User: The target is DNA-directed RNA polymerase subunit omega, a small subunit of bacterial RNA polymerase.

Its sequence is: MARVTVDDCLKRIPNRFQMTLAAAHRARQLANGATPLVDPEKHKPTVVALKEMGAGKVGLEVLNRGQA

The starting 93-residue minibinder is: SHPYTEIVRLPVDFIKELLKTDEEAAEVARHFLEGFLEKAQQLGLSPALIRALQRLIAKVKKLIKNGLSPAAVKKIGNEVERIGAEFAREMNQ

Structure prediction before any mutation:
Amino acid sequence: MARVTVDDCLKRIPNRFQMTLAAAHRARQLANGATPLVDPEKHKPTVVALKEMGAGKVGLEVLNRGQA
Amino acid sequence: SHPYTEIVRLPVDFIKELLKTDEEAAEVARHFLEGFLEKAQQLGLSPALIRALQRLIAKVKKLIKNGLSPAAVKKIGNEVERIGAEFAREMNQ
């Protein structure tokens, strides 16, 4: 998983609970075939979701707006 | 997807997958469990659930220190699932 830290994600989403929910929802979207917003580098959907959040490509809108 | 599915199934599955990946991912899982603990405290959920979350977090810290043995990962993953279900049940009350 290397290089993704909670600190990077917390800069984007300060609440750990909301961050967890957003990351989990995004990981489900990726597992269901959504196009990655970062280079997946053969990582599993869980890691790709964290990379996307740390890079600022996805945030709380996953929870509130029903983005696919 | 129903709100209860989102609270229990998705984050639980996410945390369990992180615990199976490597030490850095398991450390992220630990922080996510701390998020559940903080939310339980904020909402005033039962002391038993709060203690269970605290003990689970301690077990994850030890798991990371001890190198993520597959047997320990499986046992802790089952605890994550059980405690997540209890969290969701109390949120419903």

What is the site like?

Reply: It is mostly helical. The target offers nonpolar side chains such as V6, F17, L21, A24 and L50, alongside polar T20 and T46 and positively charged R3, R16, R28 and K44. The binder faces it mainly with helices 1 and 2. All structures and effects on binding here are a prediction model's presumably reasonable guesses, not measurements.

User: What do L10->W and V28->F do? Binder L10 rests against target H25 and R28, and binder V28 against target V6 and L50.

Reply: They give a large predicted gain, and this design becomes the parent sequence, the basis for further replacements and comparisons. Binder W10 keeps the same partners, while F28 adds target M1, V4, T5 and C9. That wider coverage may explain the gain, though neither replacement is isolated.

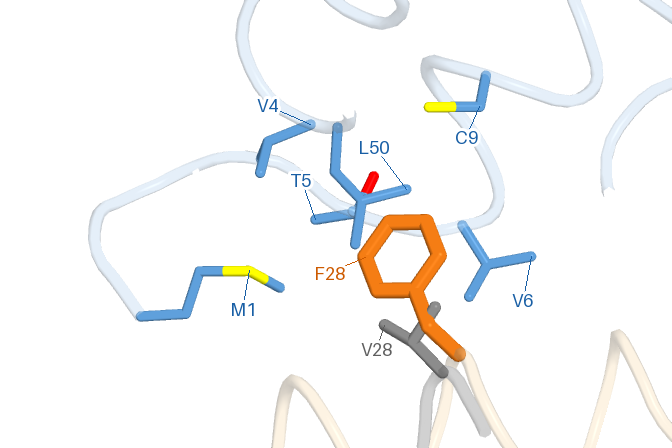
V28->F beside target M1, V4, T5, V6, C9 and L50, with the old side chain gray, the new one orange and target residues blue. Here and below, any dashes link polar atoms that lie close in one sampled model; a bond that most other predictions lack is treated as absent in the text.

User: How about P11->I and G35->A? The proline touches target A24, and the glycine grazes target R16 and F17.

Reply: Predicted binding is weaker. The isoleucine meets target T20 instead, and the alanine settles against target R16 and F17. Binder F32 loses target L50, so the added bulk may disturb neighboring packing.

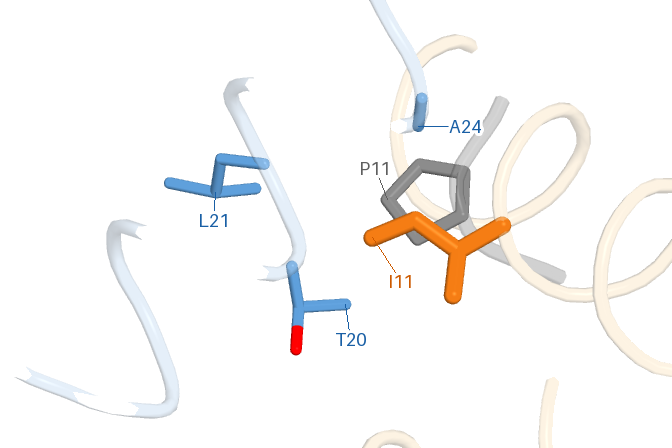
P11->I with target T20, L21 and A24.

User: And L18->G, F28->V and F32->Q? All three old residues contact target L50, and binder F32 also meets target M19 and T20.

Reply: This is expected to hurt greatly. The binder shifts, with glycine making no steady contact, valine keeping only target L50 and glutamine only target T20. Lost nonpolar packing is a likely cause.

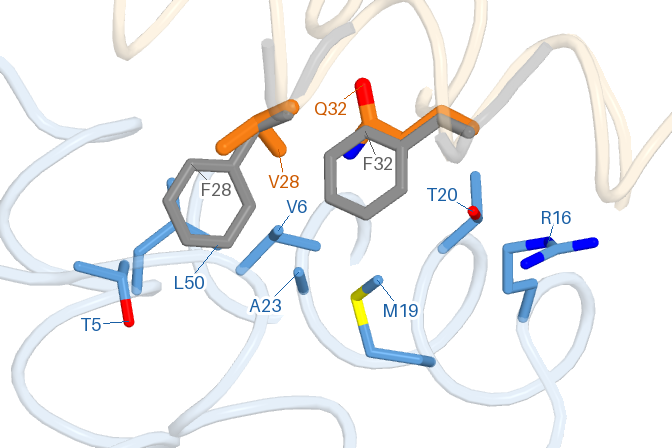
F28->V and F32->Q near target V6, M19, T20 and L50.

User: What about F28->L, F32->N and G35->F, along the face of binder helix 2 that lies by target V6, T20 and F17?

Reply: The predicted loss is large. No reliable arrangement of the complex emerges, so contacts cannot explain it.

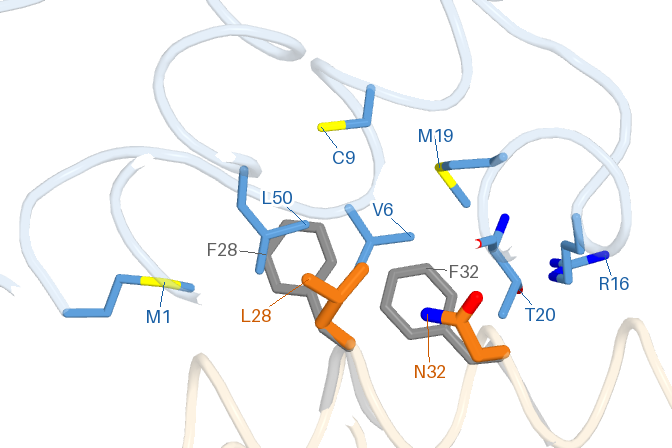
F28->L and F32->N laid onto the parent sequence's pose, near target V6, M19, T20 and L50.

User: Take E27->Y, F32->Y and E34->D. The glutamates skim target V6 and R16 respectively, while the phenylalanine meets target M19, T20 and L50.

Reply: Predicted binding is much weaker. Binder Y27 leans on target V6 and binder D34 stays peripheral, but Y32 retains only target T20. Its added hydroxyl may fit poorly among nonpolar neighbors.

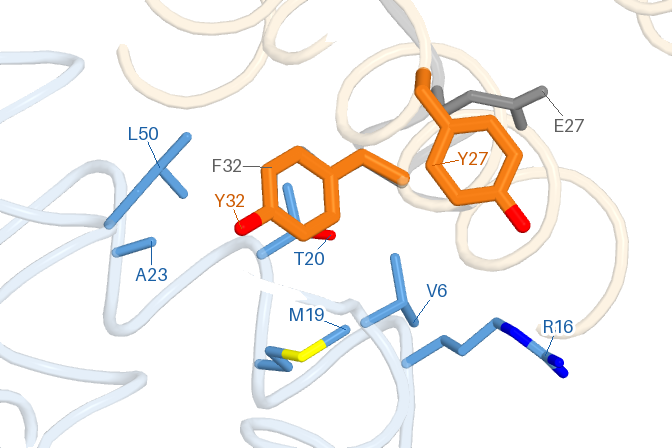
F32->Y and E27->Y near target V6, M19, T20 and L50.

User: What if those glutamates change through E27->D and E34->R, while F28->A replaces the ring lying against the target's N-terminal stretch?

Reply: That is expected to hurt. The aspartate has no steady partner, the alanine hardly reaches target V6 and L50, and the arginine sits close to target R16, which loses its hydrogen bond with binder H31. Lost packing and charge repulsion could both contribute.

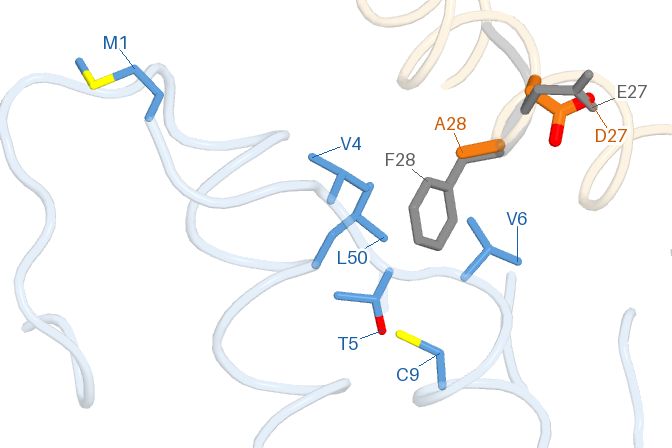
F28->A and E27->D near target V4, V6, C9 and L50.

User: How do T21->M, D22->V and G35->M fare? The threonine brushes target V47, the aspartate hydrogen-bonds to target M1's backbone, and the glycine lies by target R16 and F17.

Reply: They are predicted to destabilize the complex severely. The binder cannot be placed with confidence, leaving the cause uncertain. Every design that enlarges binder G35 has lost ground, hinting at limited room, though each has other replacements too.

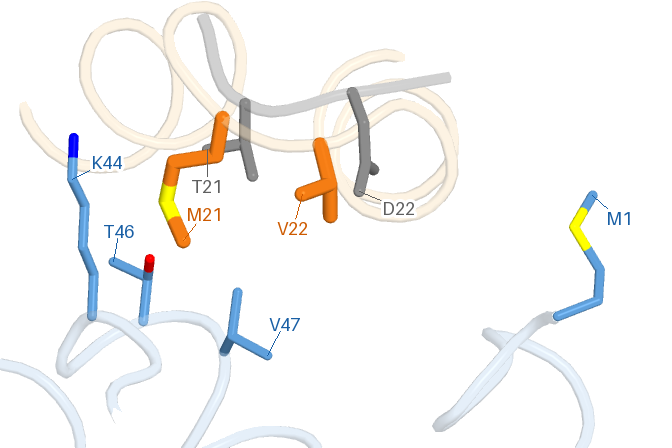
T21->M and D22->V with target M1, K44, T46 and V47.

User: Consider F14->K and H31->W. Binder F14 contacts target A23, A24, A27, T46 and L50, while binder H31 touches target V6 and hydrogen-bonds to target R16.

Reply: A large predicted loss follows, with no dependable placement of the binder. Putting a charged lysine into a mostly nonpolar patch is plausibly costly, although the tryptophan may also matter.

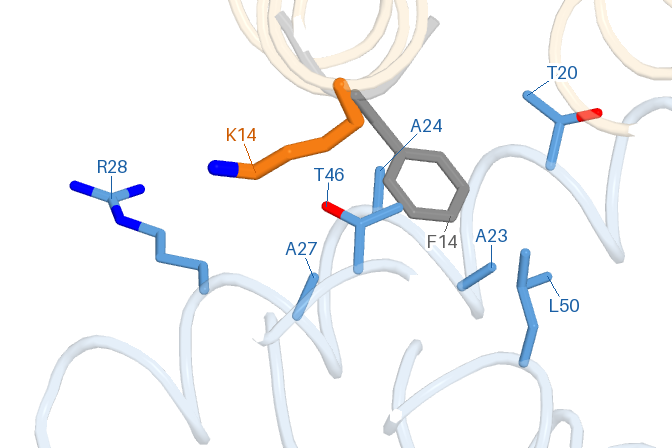
F14->K among target A23, A24, A27, T46 and L50.

User: And F14->Q and H31->Y at those same sites, with I7->K, where isoleucine grazes target F17 and L21?

Reply: Predicted binding is far weaker. Binder K7 remains marginal, and Q14 keeps only target A24 and T46. Binder Y31 spreads over target V6, L10, R16 and M19, but that apparently cannot offset losing the ring at binder position 14.

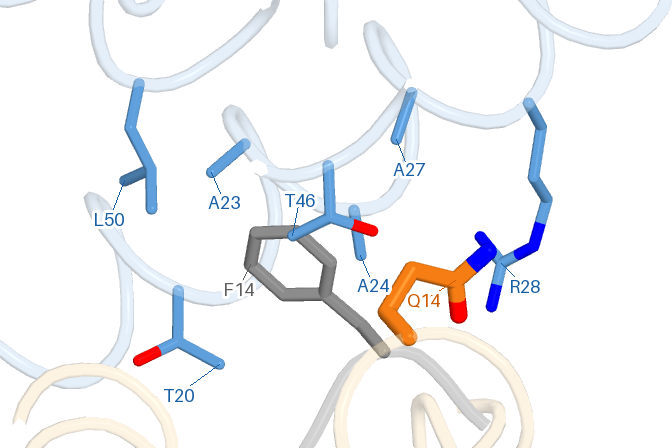
F14->Q among target A23, A24, A27, T46 and L50.

User: What happens with F28->I and R82->K? The ring spans target M1, V4, T5, V6, C9 and L50, and the arginine has no steady target partner.

Reply: The pair is expected to hurt substantially. Isoleucine reaches only target V6 and L50, and binder F32 loses target L50. Since the lysine also lacks a steady contact, the missing ring is probably responsible in this parent sequence.

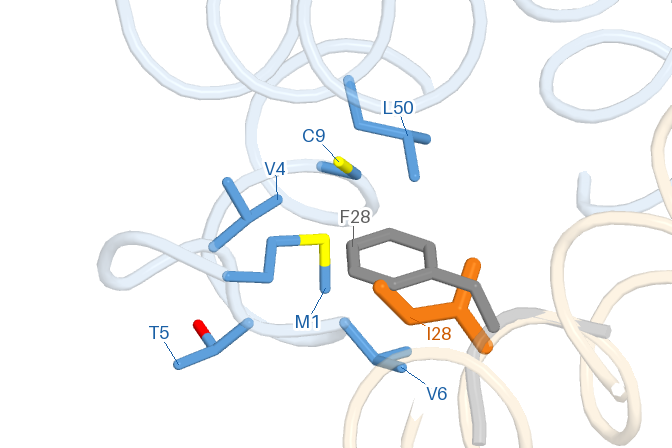
F28->I with target M1, V4, T5, V6, C9 and L50.

User: How about E6->H, E24->F and F32->T? In that order, the old residues skim target L21 and H25, touch target M1, and cover target M19, T20 and L50.

Reply: The predicted loss is large. Binder H6 has no steady contact, F24 lies along target R3, V4 and T5, and binder T32 hydrogen-bonds to target T20. The new contacts may not repay the packing lost in this pose, including binder P11 against target A24.

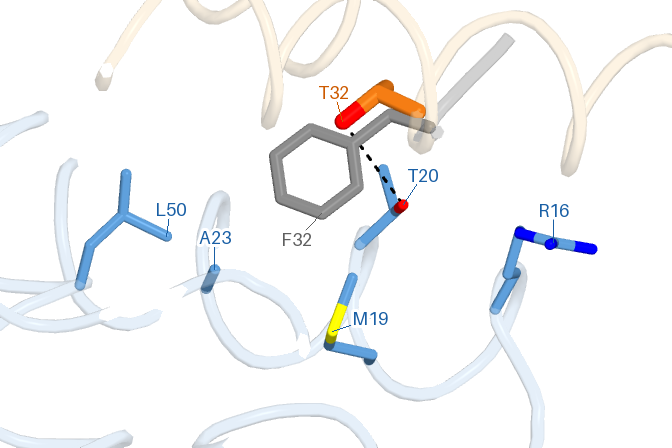
F32->T with target R16, M19, T20, A23 and L50.

User: What of I7->P, W10->L and F32->A? The isoleucine grazes target F17 and L21, the tryptophan meets target H25 and R28, and the phenylalanine covers target M19, T20 and L50.

Reply: These are expected to help, and the design becomes the parent sequence. Binder P7 and L10 have no steady contacts, and A32 touches only target T20. However, the binder shifts: its V8 reaches target F17, and its F28 trades target V4 and T5 for M19 and A23. A small residue at binder position 32 may permit this reseating, though the three replacements share the credit.

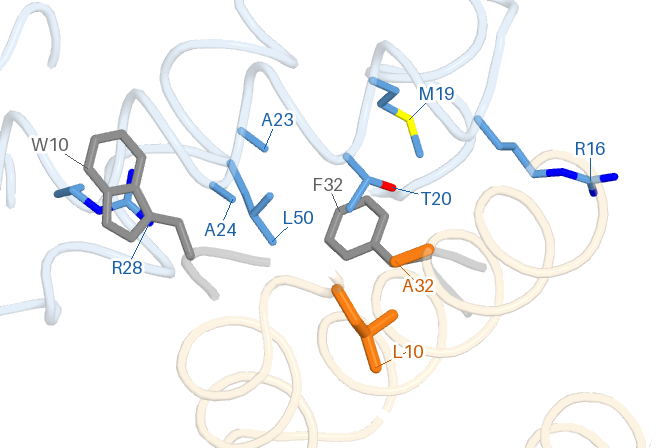
F32->A and W10->L near target M19, T20, R28 and L50.

User: From there, what do V8->M, E24->R and F28->N do? The valine meets target F17, the glutamate touches target T5 and hydrogen-bonds to V6's backbone, and the ring contacts target V6, C9, M19, A23 and L50.

Reply: They are predicted to destabilize the complex greatly. Methionine keeps target F17, but arginine has no steady partner and asparagine retains only target V6. A small polar amide probably covers this nonpolar patch poorly.

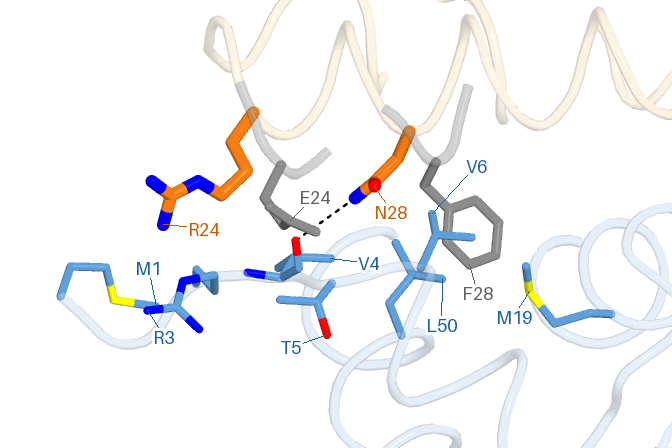
F28->N and E24->R near target T5, V6, M19 and L50.

User: And V8->L, F14->Y and T21->W? The valine touches target F17, the phenylalanine target A23, A24, A27 and T46, and the threonine just reaches target V47.

Reply: Predicted binding is weaker. Tyrosine adds target L50 and a hydrogen bond to target T46's backbone, and tryptophan meets target K44 and V47. However, leucine only brushes target F17, and salt bridges to target K44 and R16 disappear, which may outweigh the additions.

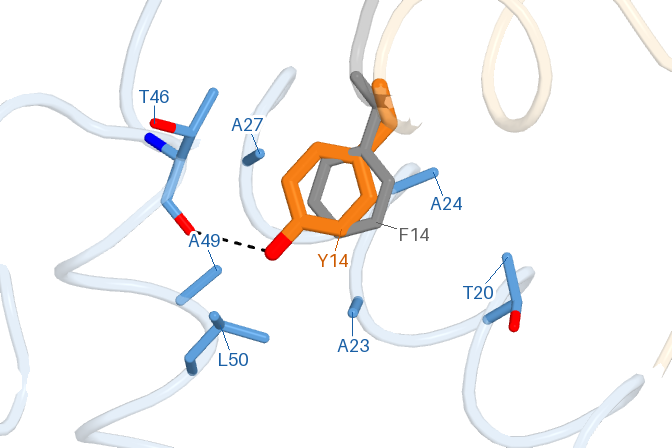
F14->Y among target A23, A24, A27, T46 and L50.

User: Suppose V8->M comes with E24->D, changing the residues against target F17 and target T5 and V6, respectively?

Reply: Predicted binding is about the same, so the parent sequence stays. Methionine keeps target F17, and aspartate touches target M1. This suggests V8->M contributes little to the large loss seen with E24->R and F28->N.

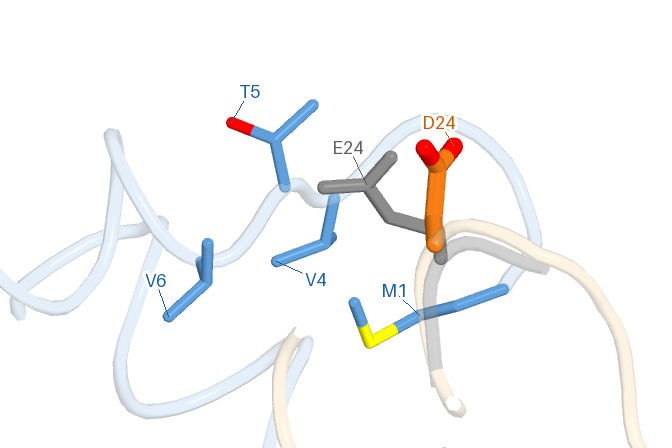
E24->D with target M1, V4, T5 and V6.

User: What about P11->M, F28->V and A32->S? The proline touches target A24, the ring target V6, C9, M19, A23 and L50, and the alanine target T20.

Reply: This is a predicted gain, and it becomes the parent sequence. Methionine spans target F17, T20 and L21, serine hydrogen-bonds to target T20, and binder L10 now engages target A24, H25 and R28. Valine keeps just target V6 and L50, so better contact along binder helix 1 and the new hydrogen bond may compensate for the ring.

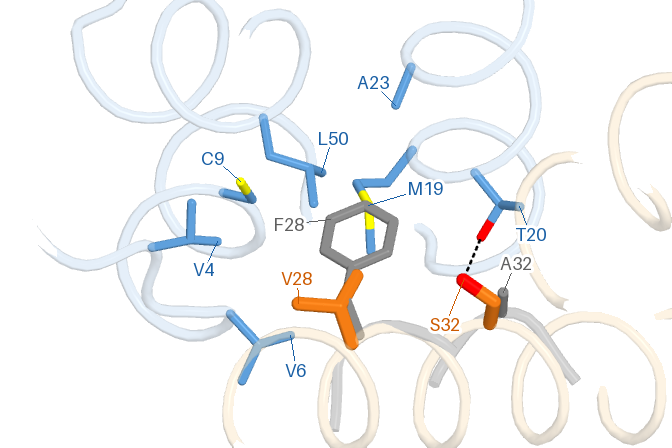
F28->V and A32->S near target V6, M19, T20 and L50.

User: How do P7->W, M11->V and E24->Q compare? The proline skims target L21, and the methionine covers target F17, T20 and L21. The glutamate now forms a salt bridge with target R3 and a hydrogen bond to target V4's backbone.

Reply: They are expected to hurt. Tryptophan rests on target F17 and L21, but valine misses F17, and glutamine only grazes target R3, V4 and T5. Shorter reach at binder position 11 and lost charge at 24 are plausible causes.

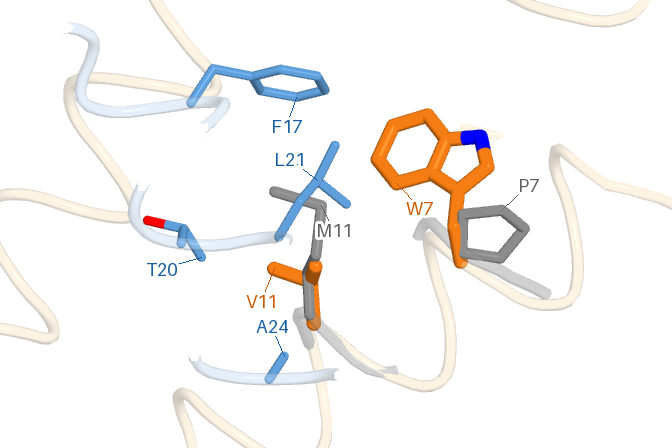
M11->V and P7->W with target F17, T20, L21 and A24.

User: And E6->Y with L18->V? The glutamate pairs with target R28, and the leucine touches target L50.

Reply: Predicted binding is essentially unchanged, and neither replacement is kept. Tyrosine hardly contacts target R28, and valine meets target T46 instead. A new salt bridge from binder E34 to target R16 may balance the one lost.

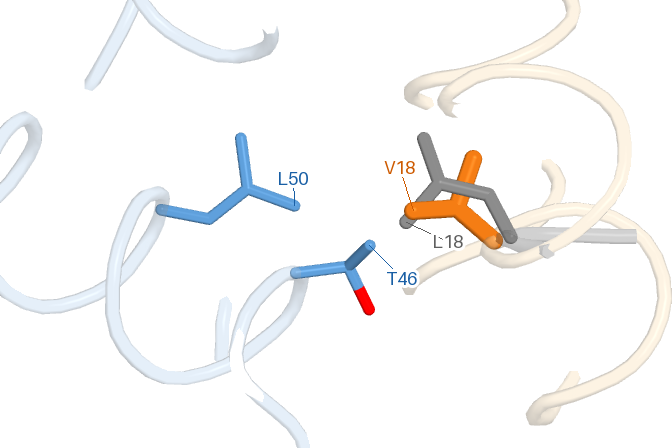
L18->V with target T46 and L50.

User: What do E6->D, E17->Y and E38->L do? These glutamates form salt bridges with target R28, K44 and R16, respectively.

Reply: The result is a predicted loss. Aspartate and leucine have no steady partners, while tyrosine touches target K44 and T46 without pairing charges. The missing salt bridges probably matter, and aspartate may be too short to reach target R28.

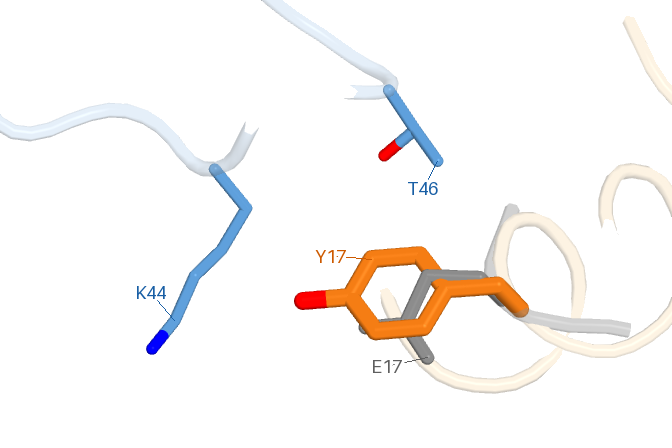
E17->Y with target K44 and T46.

User: Which design comes out best overall?

Reply: The one formed by P11->M, F28->V and A32->S. Its predicted binding is much stronger than the starting design's, and its interface is modelled with confidence. Binder positions 10 and 28 have returned to their starting residues, leaving I7->P, P11->M and F32->S as the net replacements.

Its sequence is: SHPYTEPVRLMVDFIKELLKTDEEAAEVARHSLEGFLEKAQQLGLSPALIRALQRLIAKVKKLIKNGLSPAAVKKIGNEVERIGAEFAREMNQ

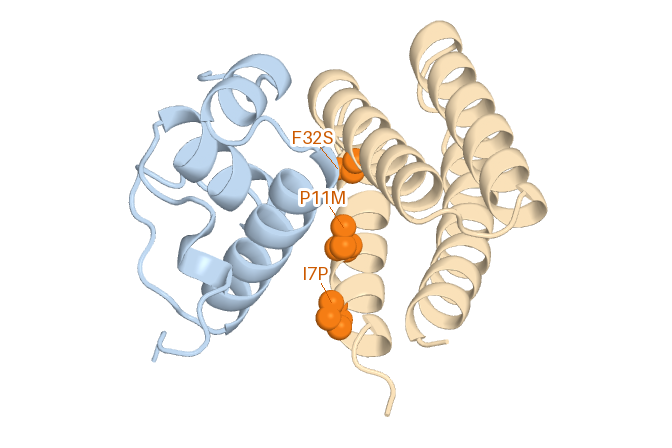
The whole final complex, with the target pale blue, the binder pale orange and side chains that differ from the start as orange spheres.

User: What does this target want from a binder?

Reply: The predictions favor a nonpolar center bordered by acidic residues, though grouped replacements leave individual roles inferred. On binder helix 1, aromatic F14 covers the patch around target A23, A24 and L50, flanked by binder L10 and L18, while long, flexible M11 reaches target F17 and L21. Binder F36, K39 and F87 also surround target F17.

On binder helix 2, H31 hydrogen-bonds to target R16, and position 28 suits a nonpolar side chain against target V6 and L50. Its preferred size depends on context: phenylalanine is favored alongside binder F32, whereas valine serves alongside M11 and S32. Alanine or serine at binder position 32 can fit against target T20, given the accompanying replacements. Around the edge, binder E6, E17, E24 and E38 pair with target R28, K44, R3 and R16, respectively.

The predictions disfavor designs with lysine or glutamine at binder position 14, alanine or asparagine at 28, or added bulk at 35, and those that put positive charge beside target R16 or remove several salt bridges at once.